User: A tryptophan on a strand, beside a loop rich in proline and valine, marks this site on a nucleotidyltransferase from Actinomycetota.

Target: MIELDLPRLLAALHAGGVDYVVIGGIAAVFHGSPFPTEDLDITPEADQDNLERLAGALRGLNARIRTEGVPEGVPLPCDGASLAAAETWNLVTDAGDVDLSLRPSGTAGYPDLLRAAVATDLYDSPVLIASLGDVIRSKQAANRPKDQRILPTLRELLAQRPPPRPR

Starting 86-residue minibinder: NRLRRELSRKFAEKLAEAWEEGKLTSKEYVKALQMFQEFIKSLTDDEVEELLDNFDDFFRDFLRDLREEMRERDDDERRRRRRRRQ

How should I read the results?

Model: All structures and outcomes here are computed predictions, and real binding may differ. Each mutant is built on the best design so far, called the reference, and compared with it.

User: The first mutant has S to N at position 8 and Y to E at position 29. What do the original residues touch?

Model: In the binder's first helix, S8 grazes target E68. In its second, Y29 hydrogen-bonds to the backbone of target P75 and rests on P77. The mutant scores far below the reference, with no reliable placement. Glutamate lacks the ring and hydroxyl, a plausible cause, though the edits are not separated.

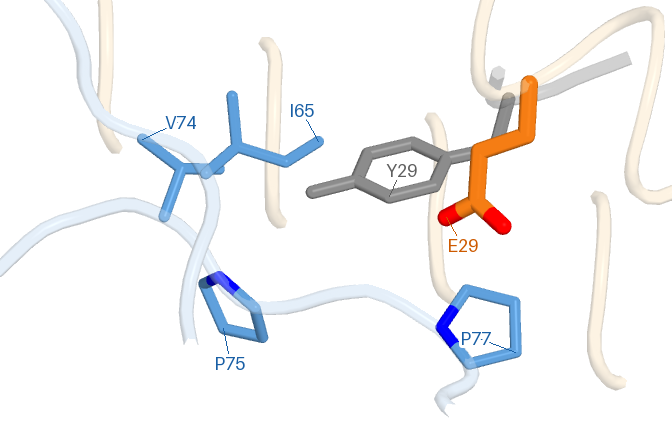
Y to E at position 29 near target I65, V74, P75 and P77, with the old side chain gray, the new one orange and target residues blue. Throughout, dashed lines are the polar contacts of just the one model drawn; only those that persist from model to model count as bonds in the text.

User: What about N to Q at position 1 with S to D at position 26?

Model: Binder N1 has no lasting contact, while S26 lies against target P77. The pair is predicted to impair binding. Q1 stays free, and D26 keeps the proline contact but sits near target D79, so the like charges probably repel.

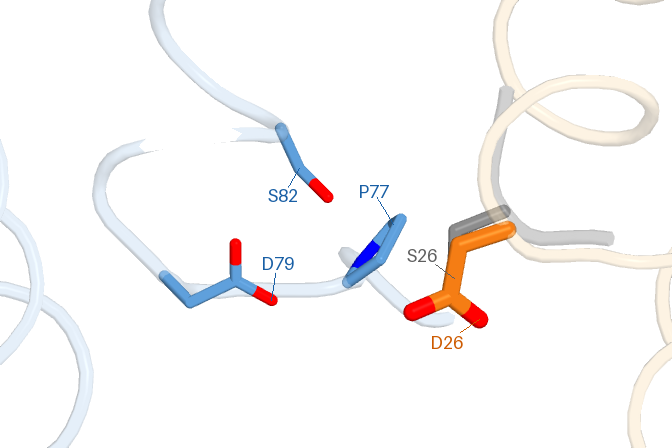
S to D at position 26, with target P77, D79 and S82.

User: And Y to W at position 29 with L to F at position 33?

Model: Y29 holds the target's P75 and P77, and L33 leans on its I65. Predicted affinity decreases sharply, and the binding arrangement becomes uncertain. Two larger side chains a helical turn apart may crowd the interface, and tryptophan lacks the tyrosine hydroxyl.

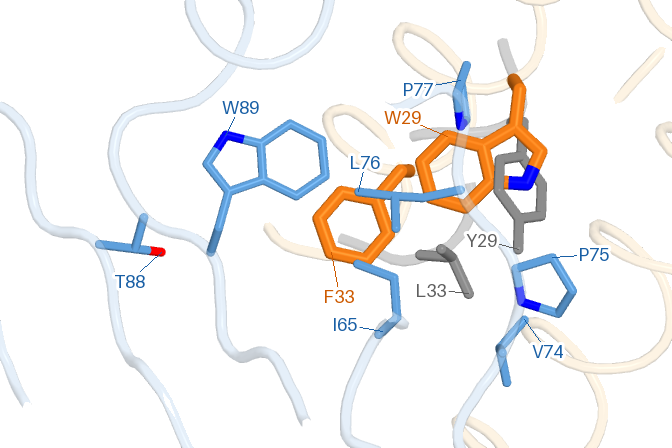
Y to W at position 29 and L to F at position 33, with target I65, P75, P77 and W89.

User: How does R to M at position 9 fare with L to S at position 33?

Model: R9 lies against target V70, and L33 against target I65. This mutant is expected to be a much weaker binder and has no dependable pose. Serine removes hydrophobic surface and methionine removes a positive charge, and either could matter.

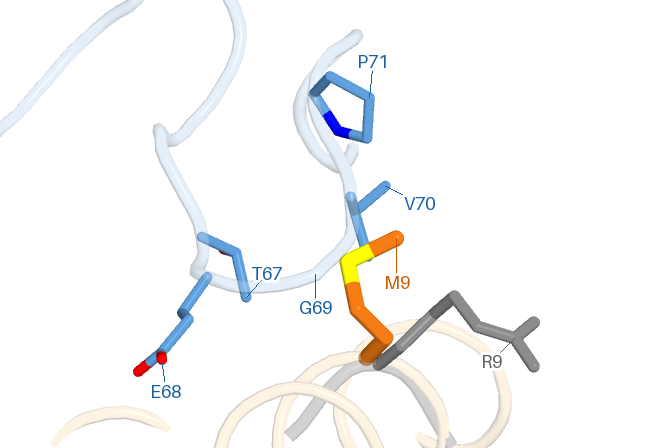
R to M at position 9, laid onto the earlier design's pose, with target T67 through P71.

User: Suppose we make R to M at position 5 and V to F at position 30?

Model: R5 brushes target G69, and V30 nestles against target P77 and W89. The mutant scores below the reference. M5 meets target G69 and P71, while F30 touches I65, A86 and W89 but leaves P77. Binder A12 and S26 gain contacts, yet W19 loses target P75, so the bulky ring may be shifting the helices.

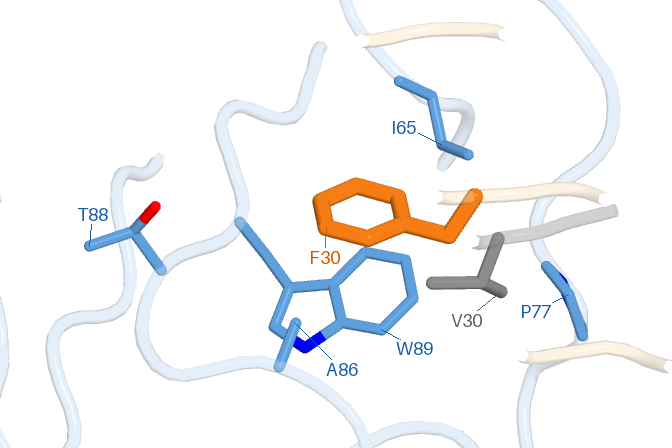
V to F at position 30, with target I65, P77, A86 and W89.

User: What about R to K at position 5 with V to I at position 30?

Model: Again, R5 skims target G69 and V30 contacts P77 and W89. These edits are predicted to improve binding, and the mutant becomes the reference. K5 lies along target E68, and I30 reaches target S82 while keeping P77 and W89. One extra carbon may fill the space better, and lysine suits an acidic neighbor, but neither edit can take sole credit.

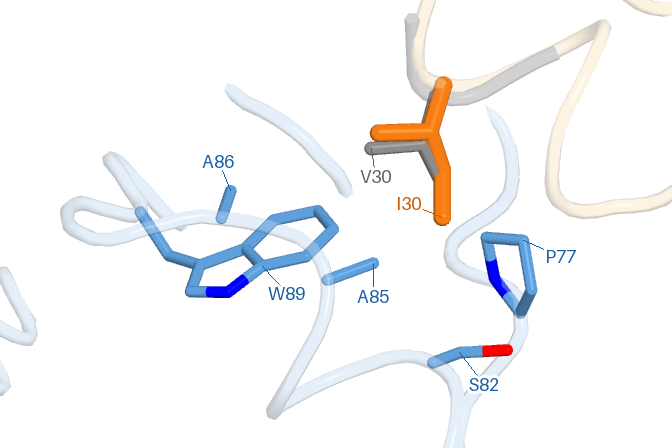
V to I at position 30, with target P77, S82 and W89.

User: Now take I to S at position 30 and Q to Y at position 34.

Model: I30 sits among target P77, S82 and W89, and Q34 just reaches A85 and A86. Predicted affinity decreases greatly. S30 retains only W89, and Y34 finds no stable partner. Despite gains by binder S26, Y29 and L33, a small polar residue probably leaves this largely hydrophobic spot underfilled.

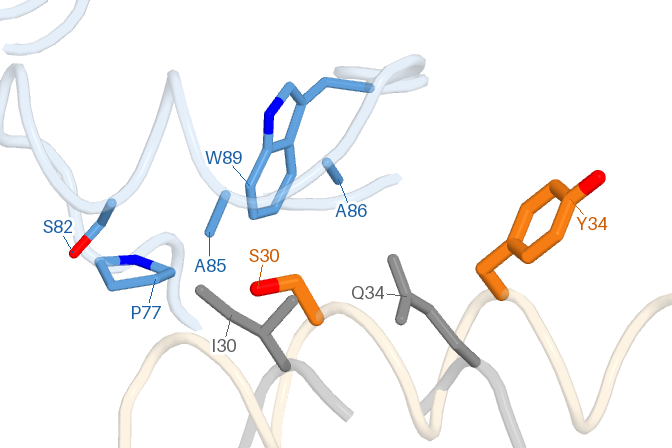
I to S at position 30 and Q to Y at position 34, with target P77, S82, A85, A86 and W89.

User: What happens with R to K at position 9 and A to M at position 12?

Model: R9 rests on target G69 and V70, and A12 lightly touches T67, V70 and V74. The mutant scores about level with the reference, which stays. K9 keeps target V70 and M12 settles on T67. Lysine preserves a long, positive side chain, which may be enough.

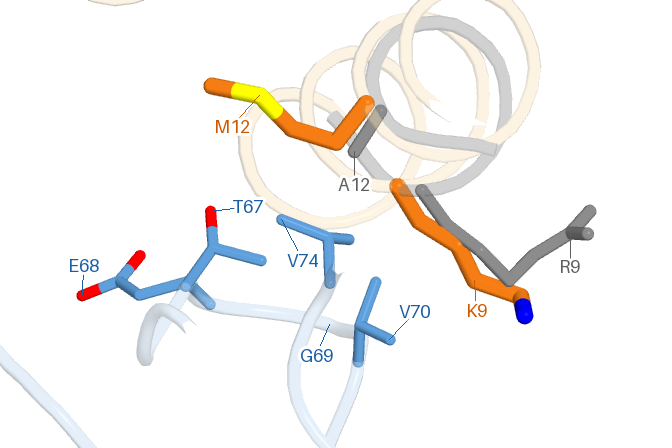
R to K at position 9 and A to M at position 12, with target T67, G69, V70 and V74.

User: And E to G at position 20 with L to I at position 33?

Model: In this reference, E20 grazes target P75, and L33 only skims I65 and V74. A weaker binder is expected. G20 loses its contact, while I33 touches the same residues just as lightly. The contacts explain little, though glycine may destabilize the first helix.

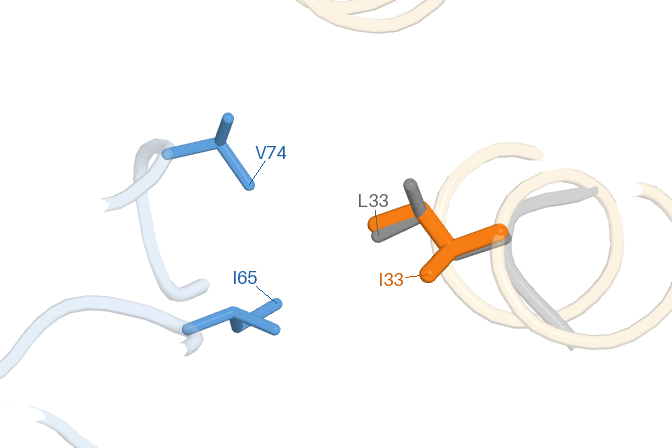
L to I at position 33, with target I65 and V74.

User: How about W to V at position 19 and Y to V at position 29?

Model: Both binder rings lie against the target's P75 and P77 stretch, where Y29 also makes its hydrogen bond. The mutant scores far below the reference, and its position is unresolved. Aromatic faces pair well with proline rings, and valines probably cannot cover that surface.

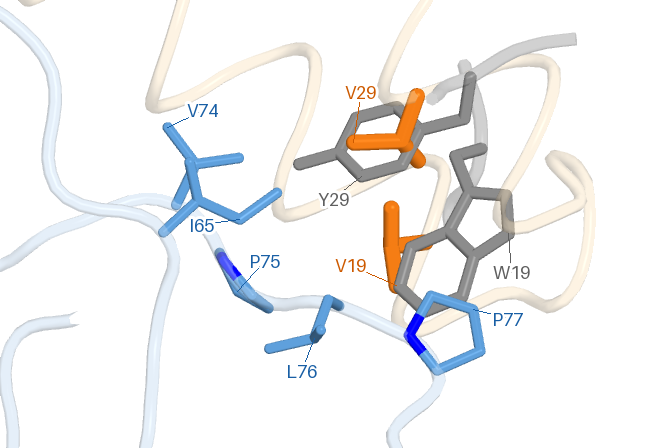
W to V at position 19 and Y to V at position 29, with target I65 and V74 through P77.

User: What of R to Q at position 9 with Y to I at position 29?

Model: R9 covers target G69 and V70, and Y29 engages P75 and P77. The edits are predicted to impair binding severely, and no trustworthy pose emerges. Isoleucine is hydrophobic but offers neither ring nor hydroxyl. Every replacement of Y29 so far fares badly, though always alongside another edit.

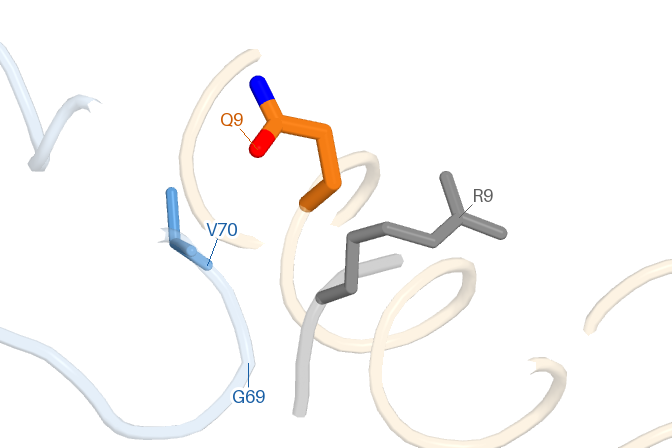
R to Q at position 9, with target G69 and V70.

User: Consider L to R at position 33 and Q to K at position 34.

Model: L33 has light contact with target I65 and V74, as Q34 does with A85 and A86. Predicted affinity decreases. R33 presses on target I65, K34 grazes A85, and binder E20 gains P75. Placing charges beside nonpolar residues may cost more than that packing returns.

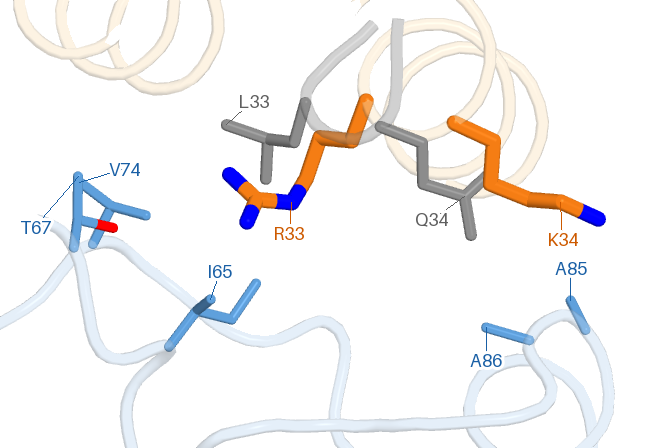
L to R at position 33 and Q to K at position 34, with target I65, V74, A85 and A86.

User: What does R to E at position 9 do with L to F at position 33?

Model: R9 lies on target G69 and V70, while L33 brushes I65 and V74. The mutant is expected to be a far weaker binder. E9 hardly reaches its partners, and F33 leans on target V74. Glutamate is shorter than arginine and may be unwelcome near a loop carrying target E68 and E72.

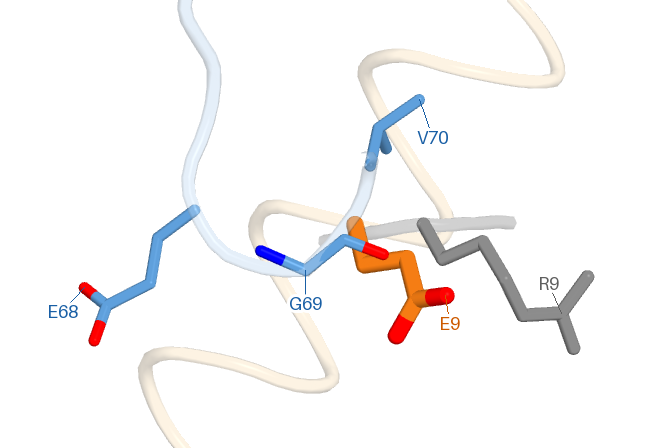
R to E at position 9, with target E68, G69 and V70.

User: And R to E at position 9 with Q to E at position 34?

Model: R9 has those same loop contacts, and Q34 skims target A85 and A86. This mutant scores below the reference. E9 again withdraws, and E34 has no steady partner. Some packing appears elsewhere, but binder K5 loses target E68 and I30 loses S82. The shared edit casts suspicion on E9, and the larger drop before suggests F33 carries its own cost.

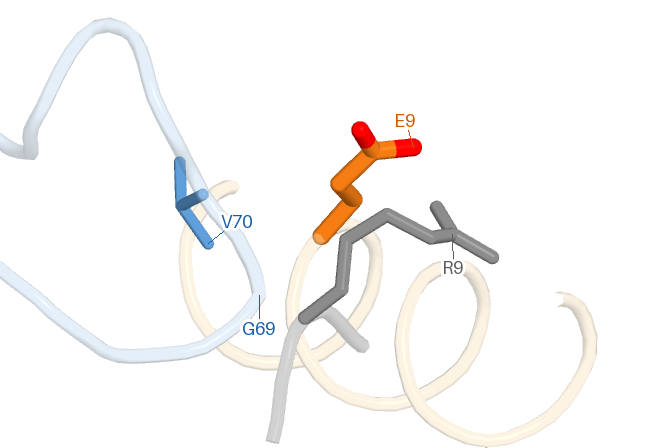
R to E at position 9, with target G69 and V70.

User: What about S to N at position 8 with L to M at position 33?

Model: S8 just reaches target E68, and L33 just reaches I65 and V74. Predicted affinity increases greatly, making this the new reference. N8 hydrogen-bonds to target T67 and the backbone of E68, and M33 settles against I65. Binder K5, A16 and E20 also gain packing along the loop. The amide's reach and methionine's flexibility may both help. Since N8 is compatible with this gain, E29 looks the likelier cause of the first mutant's drop.

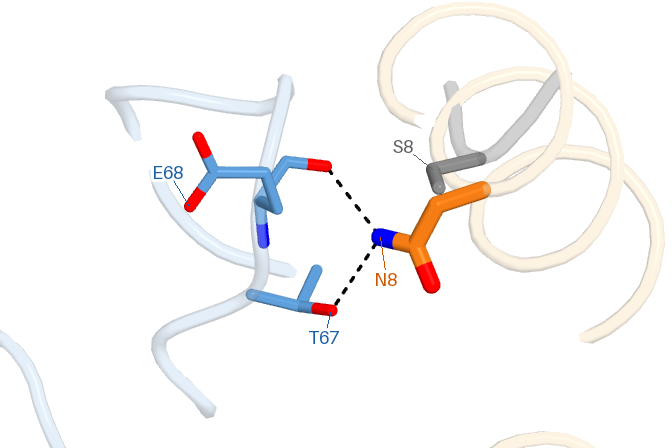
S to N at position 8, with target T67 and E68.

User: Then R to F at position 9 and A to F at position 16?

Model: R9 rests on target G69 and V70, and A16 fits against V74 and P75. The pair is predicted to impair binding heavily, leaving no credible placement. A ring probably cannot fit where alanine sits so close, and the loss of arginine may contribute.

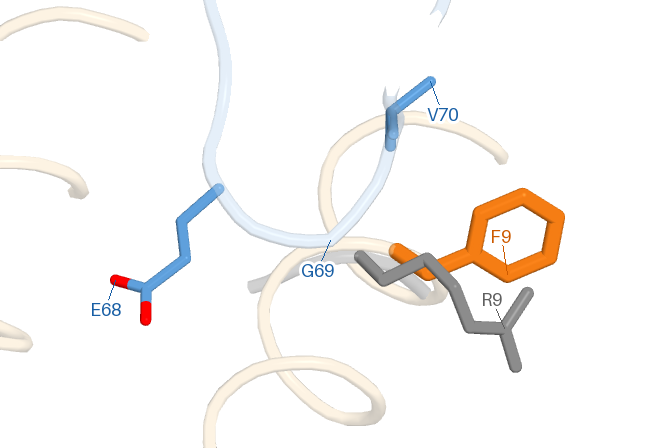
R to F at position 9, with target E68, G69 and V70.

User: How about S to N at position 26 with D to E at position 46?

Model: S26 touches target P77, while D46, in the binder's third helix, has no regular contact. Predicted affinity is essentially unchanged, so the reference stays. N26 keeps P77, E46 remains free, and binder K5 loses target G69. That neutral asparagine is tolerated supports charge as the earlier trouble with aspartate.

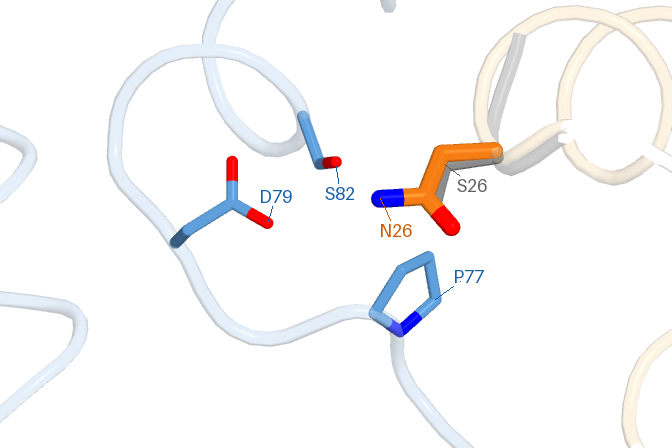
S to N at position 26, with target P77, D79 and S82.

User: Which design is best overall, and what does this target want?

Model: The best carries R to K at position 5, S to N at position 8, V to I at position 30 and L to M at position 33. It scores far above the start, with a confidently predicted interface.

Final design: NRLRKELNRKFAEKLAEAWEEGKLTSKEYIKAMQMFQEFIKSLTDDEVEELLDNFDDFFRDFLRDLREEMRERDDDERRRRRRRRQ

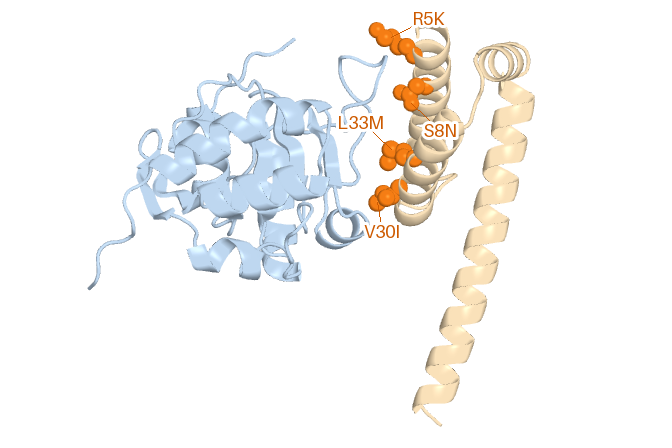
The whole final complex, with the target pale blue, the binder pale orange and side chains that differ from the start as orange spheres.

The predictions favor a binder that follows the target's loop from I65 to P77. Binder W19 and Y29 supply aromatic faces for the prolines, with Y29 bonding to the backbone of P75 and a small A16 fitting alongside. Isoleucine at position 30 suits target P77, S82, A85 and W89, and flexible, nonpolar methionine at 33 suits I65. Along target T67 to V70, the favored pattern is asparagine at 8 for hydrogen bonds, flanked by long, positive residues at 5 and 9.

The predictions disfavor replacing the two aromatics, putting rings at 16, 30 or 33, serine at 30 or 33, and acids at 9 or 26, near the target's own acids. Binder E13 still sits near target E72, a possible repulsion that remains untested. Because the edits come in pairs, each preference for a single position is an inference.